# Designing an antibody Fv against a DUF2007 domain-containing protein

The target, a DUF2007 domain-containing protein from Bacteroidota: MKNSDEITLLYTCSEIDAQVIKDMLEENQIGAMVINSMNSGLVAGFSGGLQGIESKVFVAEKDIDKAKEILEEFKNSLSTES

The starting heavy (HC) and light (LC) variable domains, each numbered sequentially: VH: DVQLQESGPSLVKPSQTLSLTCSVTGDSKSSDIWSWIRKFPGNRLEYMGFVTDSNLLYYNPSLKSRISITRDTSKNQYYLDLNSVTTEDTATYYCANDQFDYWGQGTLVTVSA VL: DIVLTQSPATLSVTPGNSVSLSCRASQSVDKDLHWYQQKSHESPRLLIKYASQLESGIPSRFSGSGSGTDFTLSINSVETEDFGMYFCQQAEDLPLTFGGGTKLEIK

This is the structural model for those sequences.
Amino acid sequence: MKNSDEITLLYTCSEIDAQVIKDMLEENQIGAMVINSMNSGLVAGFSGGLQGIESKVFVAEKDIDKAKEILEEFKNSLSTES
Amino acid sequence: DVQLQESGPSLVKPSQTLSLTCSVTGDSKSSDIWSWIRKFPGNRLEYMGFVTDSNLLYYNPSLKSRISITRDTSKNQYYLDLNSVTTEDTATYYCANDQFDYWGQGTLVTVSA
Amino acid sequence: DIVLTQSPATLSVTPGNSVSLSCRASQSVDKDLHWYQQKSHESPRLLIKYASQLESGIPSRFSGSGSGTDFTLSINSVETEDFGMYFCQQAEDLPLTFGGGTKLEIK
């Protein structure tokens, strides 16, 4: 039986965050890909924002539960506690 | 710039496995997703699947688990195996990078007794 | 699967005239629609990405428009090197799919 991944979206975020998440997934032996959205970005030759660029992180469905755990680790690493 | 080149046998018998290699040279680090596409006689193009450098795999359901895509990143080589072939698998096979702005030259594989 | 329907199947044109090629998707692909040229014995060549973005090195006589389900590739003042096959391709959803192609030939 062939190993075939059903691809599912894990998270949508900035390009920088997506790369960090991808690196964390790969360190845990989870394959991933990042697709950058270039929706109406050309619109923007002048548009309002850096936030016009978004990245989508995809993983295999079989890995989604573990990937979500790693995503929570990423989100917690962004927390600053005083 | 990246360069891709397909290689493998041009003639395969029915029921056997078609095996092809995509060799990538140049700036291969600018891409992460490596795809296989084939073109049938009559100009129909079919997306077959991809593998990423991190080993995420996707296969077109139309190939019903007959397909296997693997990689050897240390050699910058990506492999296509299509098993149980029939004459309907006769096509020109291409590999391409993630944005499909670089394609190999294509290799015609004929499936015939 | 998202079906892309290209029309016409064959388009005959005298060099110097302008043409438009149609690609229609069975469901919205937003702007994730790309155009390729393929001449005999060559691999596909990316012309237009994201419906309207001209790929580097492609002559400005090529342009693309549309979003959602209806897309057009336009060639102003067709040159003899433009004859060949043209394919649209969507990357909104897996599997990626291609249109059936339009053959551009000399009239």

Structures and binding changes alike are computed, not measured, and reflect a prediction model's assessment of each variant's interface.

## 1. What does HC Asn55Asp/LC Lys31Leu do to the starting design?

It is predicted to bind better, and both substitutions carry forward. In CDR-L1, LC Lys31 only grazes target Ser40, whereas leucine packs against Met38 and Ser40. HC residue 55, in CDR-H2, stays peripheral. A hydrophobic side chain plausibly suits the methionine, but the pose also shifts and gains hydrogen bonds, so the credit is uncertain.

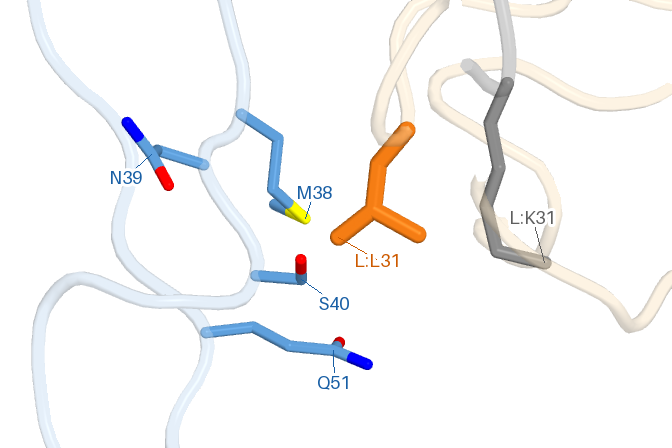
LC Lys31Leu near target Met38, Asn39, Ser40 and Gln51, with the old side chain gray, the new one orange and the target blue. Each close-up shows one of several predicted models, with close polar atoms joined by dashes; only those that persist from model to model count as bonds in the text.

## 2. How does HC Ser54Phe/LC Leu31Asp compare?

This design underperforms the best design so far in silico. In CDR-H2, HC Ser54 hydrogen-bonds to target Glu26 and the Ala32 backbone; phenylalanine, lacking a hydroxyl, only rests against Glu26. LC Asp31 gains a hydrogen bond to the target's Met38 backbone but stops packing against Ser40. Either loss could matter.

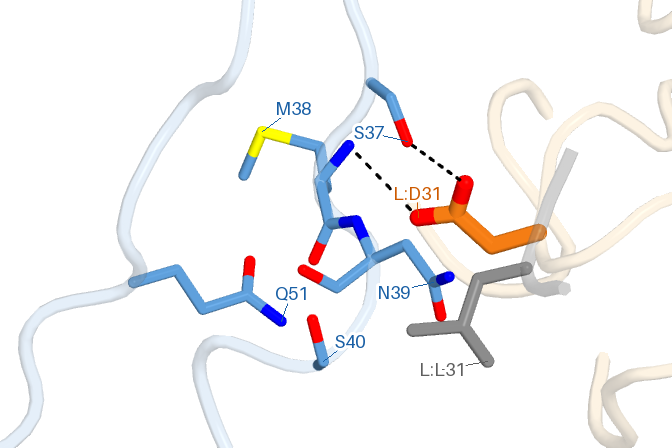
LC Leu31Asp beside target Ser37 through Ser40 and Gln51.

## 3. What happens with HC Ser54Gln/LC Glu92Leu?

Predicted binding is weaker. Though polar, HC Gln54 reproduces neither of serine's hydrogen bonds and lies against target Gly31, perhaps because it is too long. The salt bridge from HC Asp32 to target Lys22 also disappears. In CDR-L3, LC Leu92 merely brushes target Lys56, where glutamate had no stable contact.

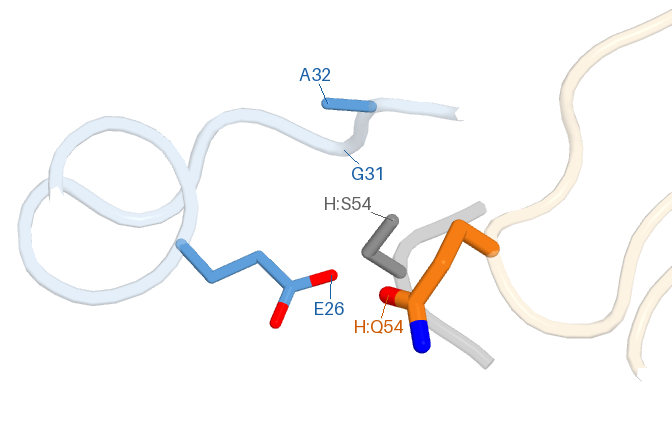
HC Ser54Gln with target Glu26, Gly31 and Ala32.

## 4. Where does HC Leu57Val/LC Asp32Asn lead?

It is inferior by the score. HC Leu57, in CDR-H2, packs against target Lys2 and hydrogen-bonds to Asp5 through its backbone, while the shorter valine only skims Asp5 and Ile7. HC Tyr59 also loses target Ser4. In CDR-L1, LC Asn32 keeps aspartate's contacts with target Ser37 and the Met38 backbone, so suspicion falls on the valine.

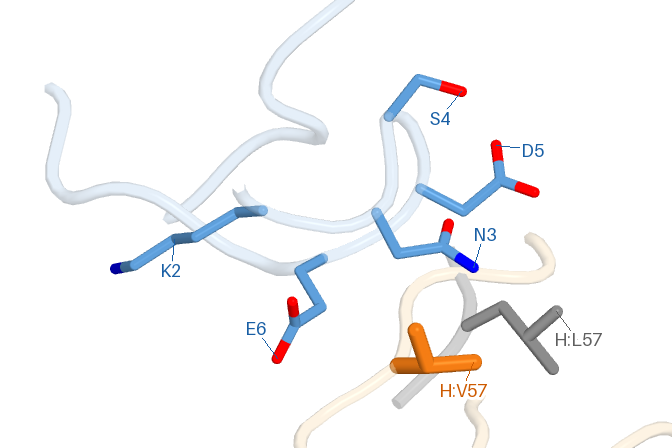
HC Leu57Val alongside target Lys2 through Glu6.

## 5. What about HC Ile33Val/HC Leu57Val?

The pair is predicted to be harmful. In CDR-H1, HC Val33 packs against target Met33 as isoleucine does. HC Val57 now pairs its backbone with target Asp5 and Ile7, but the Lys2 contact goes, as does HC Tyr59's hold on Ser4. A looser grip on the target's N-terminus may be the cost.

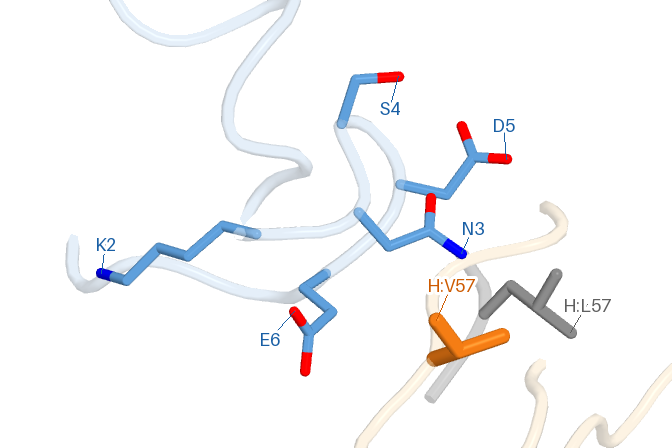
HC Leu57Val with target residues Lys2 through Glu6.

## 6. How does HC Leu57Val/HC Gln99Asp fare?

It underperforms in silico, so the best design so far is still design 1. HC residue 99, in CDR-H3, has no lasting target contact as glutamine or aspartate. HC Val57 gives up leucine's backbone bonds, and HC Phe50 leaves target Ile7. Valine at 57 is the common thread in designs 4 to 6 and their likeliest liability.

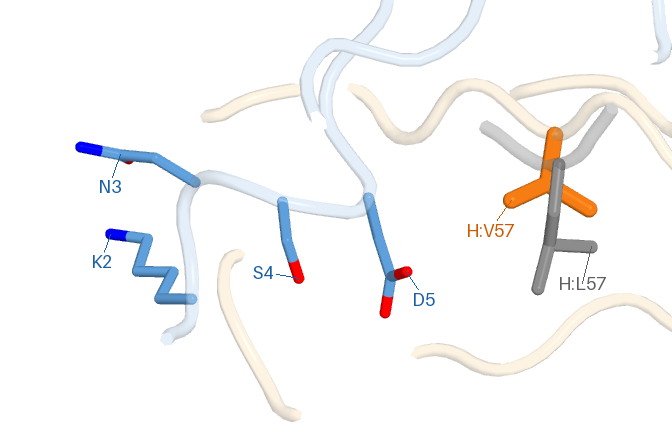
HC Leu57Val near target Lys2, Asn3, Ser4 and Asp5.

## 7. What follows from HC Leu57Val/HC Asp98Phe?

Predicted binding is stronger, and both substitutions join the best design so far. HC Val57 again makes only glancing contacts. In CDR-H3, however, HC Asp98 has no stable partner, while phenylalanine reaches Ile35 on a target strand. Given valine's earlier showing, this hydrophobic contact probably explains the gain, although Phe98 is never tested alone.

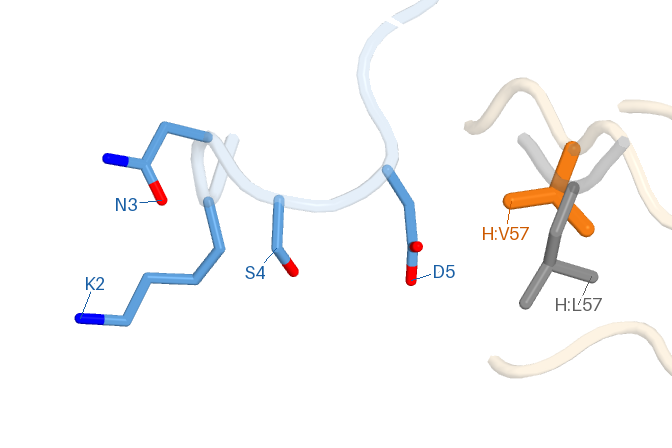
HC Leu57Val beside target Lys2 through Asp5.

## 8. Does HC Asp32Glu/LC Tyr50Trp change anything?

The pair is predicted to be harmless but no help, and design 7 stays. In CDR-H1, HC Glu32 preserves the salt bridge to the target's helical Lys22, suggesting that either acid can reach. In CDR-L2, LC Trp50 keeps tyrosine's packing against target Met38 and Ile53 but loses Ser37.

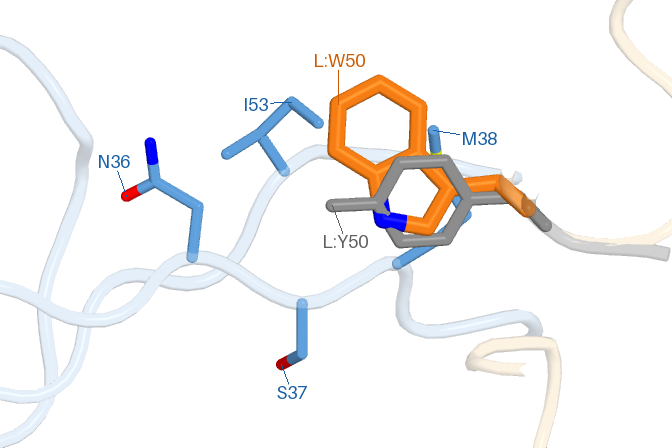
LC Tyr50Trp with target Asn36, Ser37, Met38 and Ile53.

## 9. What is the effect of HC Phe50His/HC Ser54Tyr?

This design is predicted to bind far worse. In CDR-H2, HC His50 still meets target Met33, but with a more polar ring than phenylalanine's. HC Tyr54 lies against target Glu26 and Gly31 and forfeits serine's hydrogen bond to the Ala32 backbone. Every larger residue tried at 54 loses that bond, although histidine may share the blame here.

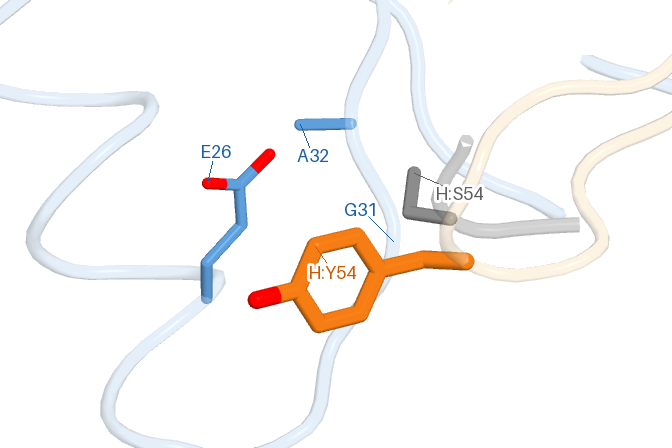
HC Ser54Tyr near target Glu26, Gly31 and Ala32.

## 10. And HC Phe50Trp/LC Tyr50Phe?

Predicted binding is much weaker. HC Trp50 keeps target Met33 and adds Ile7, while LC Phe50 keeps Ser37 and Met38 but loses Ile53. Elsewhere, HC Ser54 loses its bond to target Ala32, and LC Asp30 leaves Asn39. The bulkier tryptophan may displace its neighbors, but these contacts do not readily explain so large a drop.

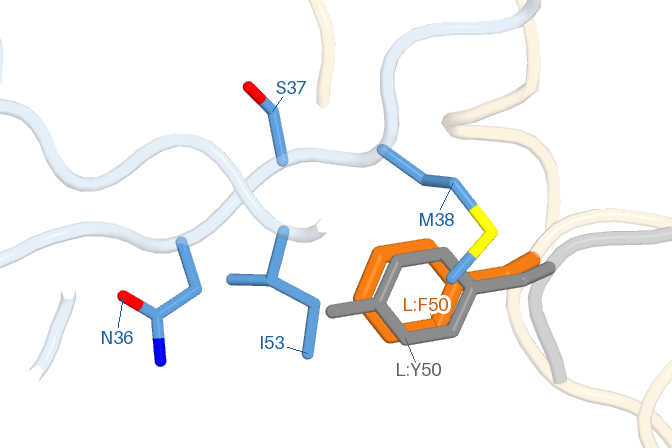
LC Tyr50Phe beside target Asn36, Ser37, Met38 and Ile53.

## 11. What does HC Ile33Val/LC Asp32Asn do?

It outperforms design 7 in silico and becomes the best design so far. HC Val33 still packs against target Met33. The neutral LC Asn32 keeps its hydrogen bond to the target's Met38 backbone and now packs against that residue too. HC Phe50 regains target Ile7, and HC Val57 bonds to the Asp5 backbone, although HC Ser54 loses Ala32.

Both substitutions appeared in weaker designs, but those also introduced Val57 and lacked Phe98. Their effect may have been masked, or may depend on the background.

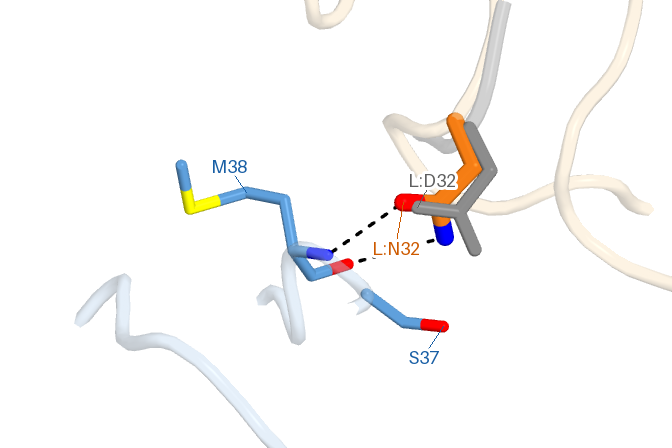
LC Asp32Asn with target Ser37 and Met38.

## 12. How does HC Val57Thr/LC Asp30Gly turn out?

It is predicted to bind worse. HC Val57 packs against target Asp5 and Glu6 and pairs its backbone with Asp5 and Ile7; threonine, similar in shape but polar, keeps only faint contact. In CDR-L1, glycine removes LC Asp30's hydrogen bonds to target Ser40. Both sites lose contacts, so this design cannot separate them.

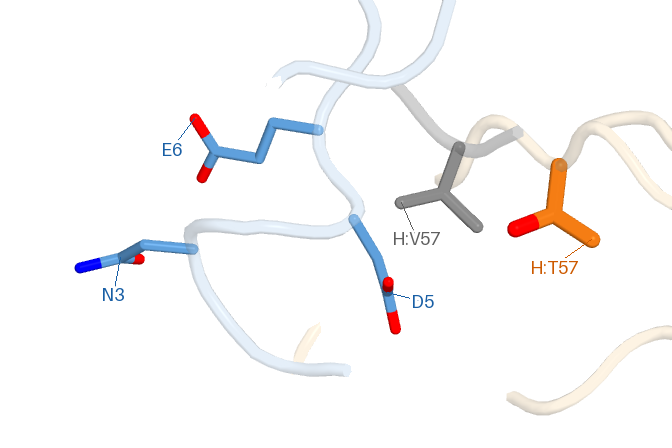
HC Val57Thr near target Asn3, Asp5 and Glu6.

## 13. What comes of HC Tyr58Gly/HC Tyr59Met?

These CDR-H2 substitutions are predicted to be harmful. HC Gly58 has no ring to pack against target Ile7, and HC Met59 loses tyrosine's light touch on Asn3 and Glu6. Neighboring HC Val57 also lets go of target Asp5 and Glu6. Hydrogen bonds regained by HC Ser54 apparently do not compensate.

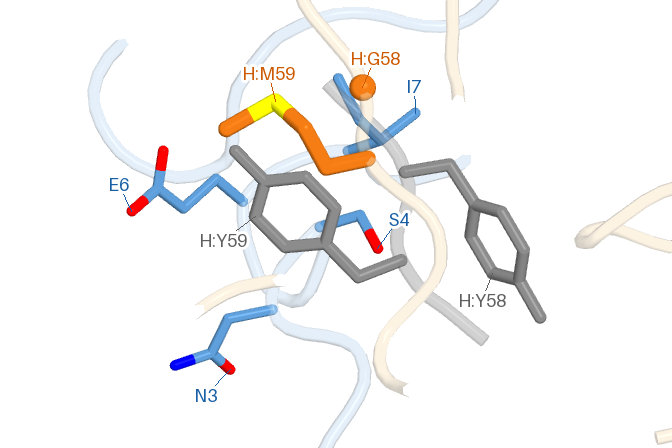
HC Tyr58Gly/HC Tyr59Met with target Asn3, Ser4, Glu6 and Ile7.

## 14. Where does HC Tyr59Trp/LC Leu94Val stand?

It is inferior by the score. HC Trp59 makes no stable target contact, and in CDR-L3, LC Val94 grazes only Ile7 where leucine also grazes Ile35. These contacts were faint already, so the cost may be indirect: HC Val57 again loses target Asp5, and HC Thr52 leaves Met33.

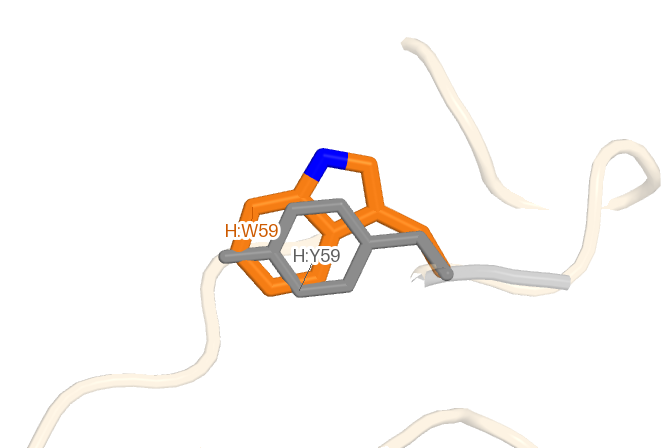
HC Tyr59Trp, with the old binder laid onto the new pose and no target residue close enough to draw.

## 15. What does HC Tyr58Phe/LC Asp30Gly show?

Predicted binding is essentially unchanged, and the pair is not kept. HC Phe58 packs against target Ile7 as tyrosine does, suggesting that the hydroxyl is dispensable. LC Gly30 again loses target Ser40, while LC Leu31 gains a backbone hydrogen bond to Met38. Since glycine is tolerated here, HC Thr57 is the likelier culprit in design 12.

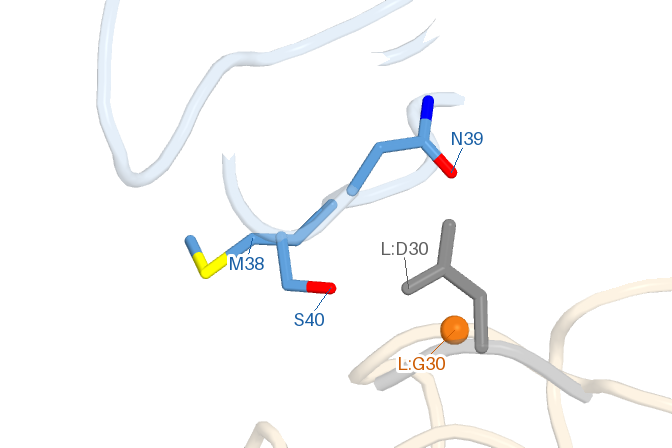
LC Asp30Gly beside target Met38, Asn39 and Ser40.

## What does this target want from a binder?

Design 11 is the best overall and is predicted to bind far better than the start. It carries HC Ile33Val/Asn55Asp/Leu57Val/Asp98Phe and LC Lys31Leu/Asp32Asn.

Its sequence: VH: DVQLQESGPSLVKPSQTLSLTCSVTGDSKSSDVWSWIRKFPGNRLEYMGFVTDSDLVYYNPSLKSRISITRDTSKNQYYLDLNSVTTEDTATYYCANFQFDYWGQGTLVTVSA VL: DIVLTQSPATLSVTPGNSVSLSCRASQSVDLNLHWYQQKSHESPRLLIKYASQLESGIPSRFSGSGSGTDFTLSINSVETEDFGMYFCQQAEDLPLTFGGGTKLEIK

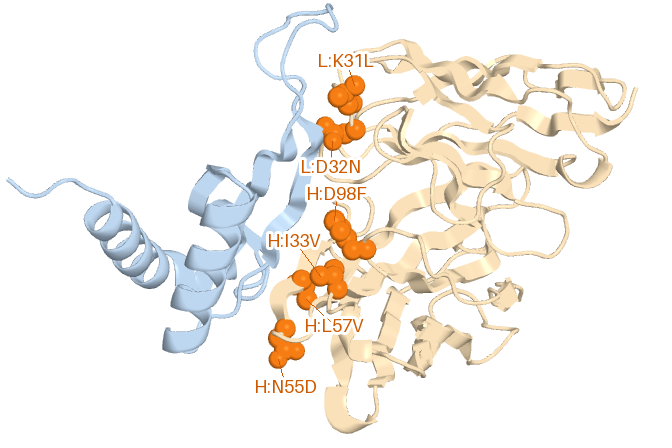
The final complex, with the target pale blue, the binder pale orange and side chains that differ from the start as orange spheres.

The predictions favor hydrophobic cover for the target's strand residues Ile7, Met33 and Ile35. HC Val33, Phe50, Thr52 and Phe98 gather around Met33, with Phe98 also reaching Ile35. Ile7 meets HC Phe50, Leu56 and a ring at 58, either tyrosine or phenylalanine. HC Val57 adds backbone pairing with Asp5 and Ile7, though valine is never shown to beat leucine there.

Around target Met38, the predictions favor hydrophobic LC Leu31, hydrogen-bonding LC Asn32, and tyrosine or tryptophan at LC 50.

They disfavor designs with a residue larger than serine at HC 54, histidine or tryptophan at HC 50, threonine at HC 57, glycine at HC 58, methionine or tryptophan at HC 59, or aspartate at LC 31. Each was tried alongside another substitution, so these cautions remain inferences.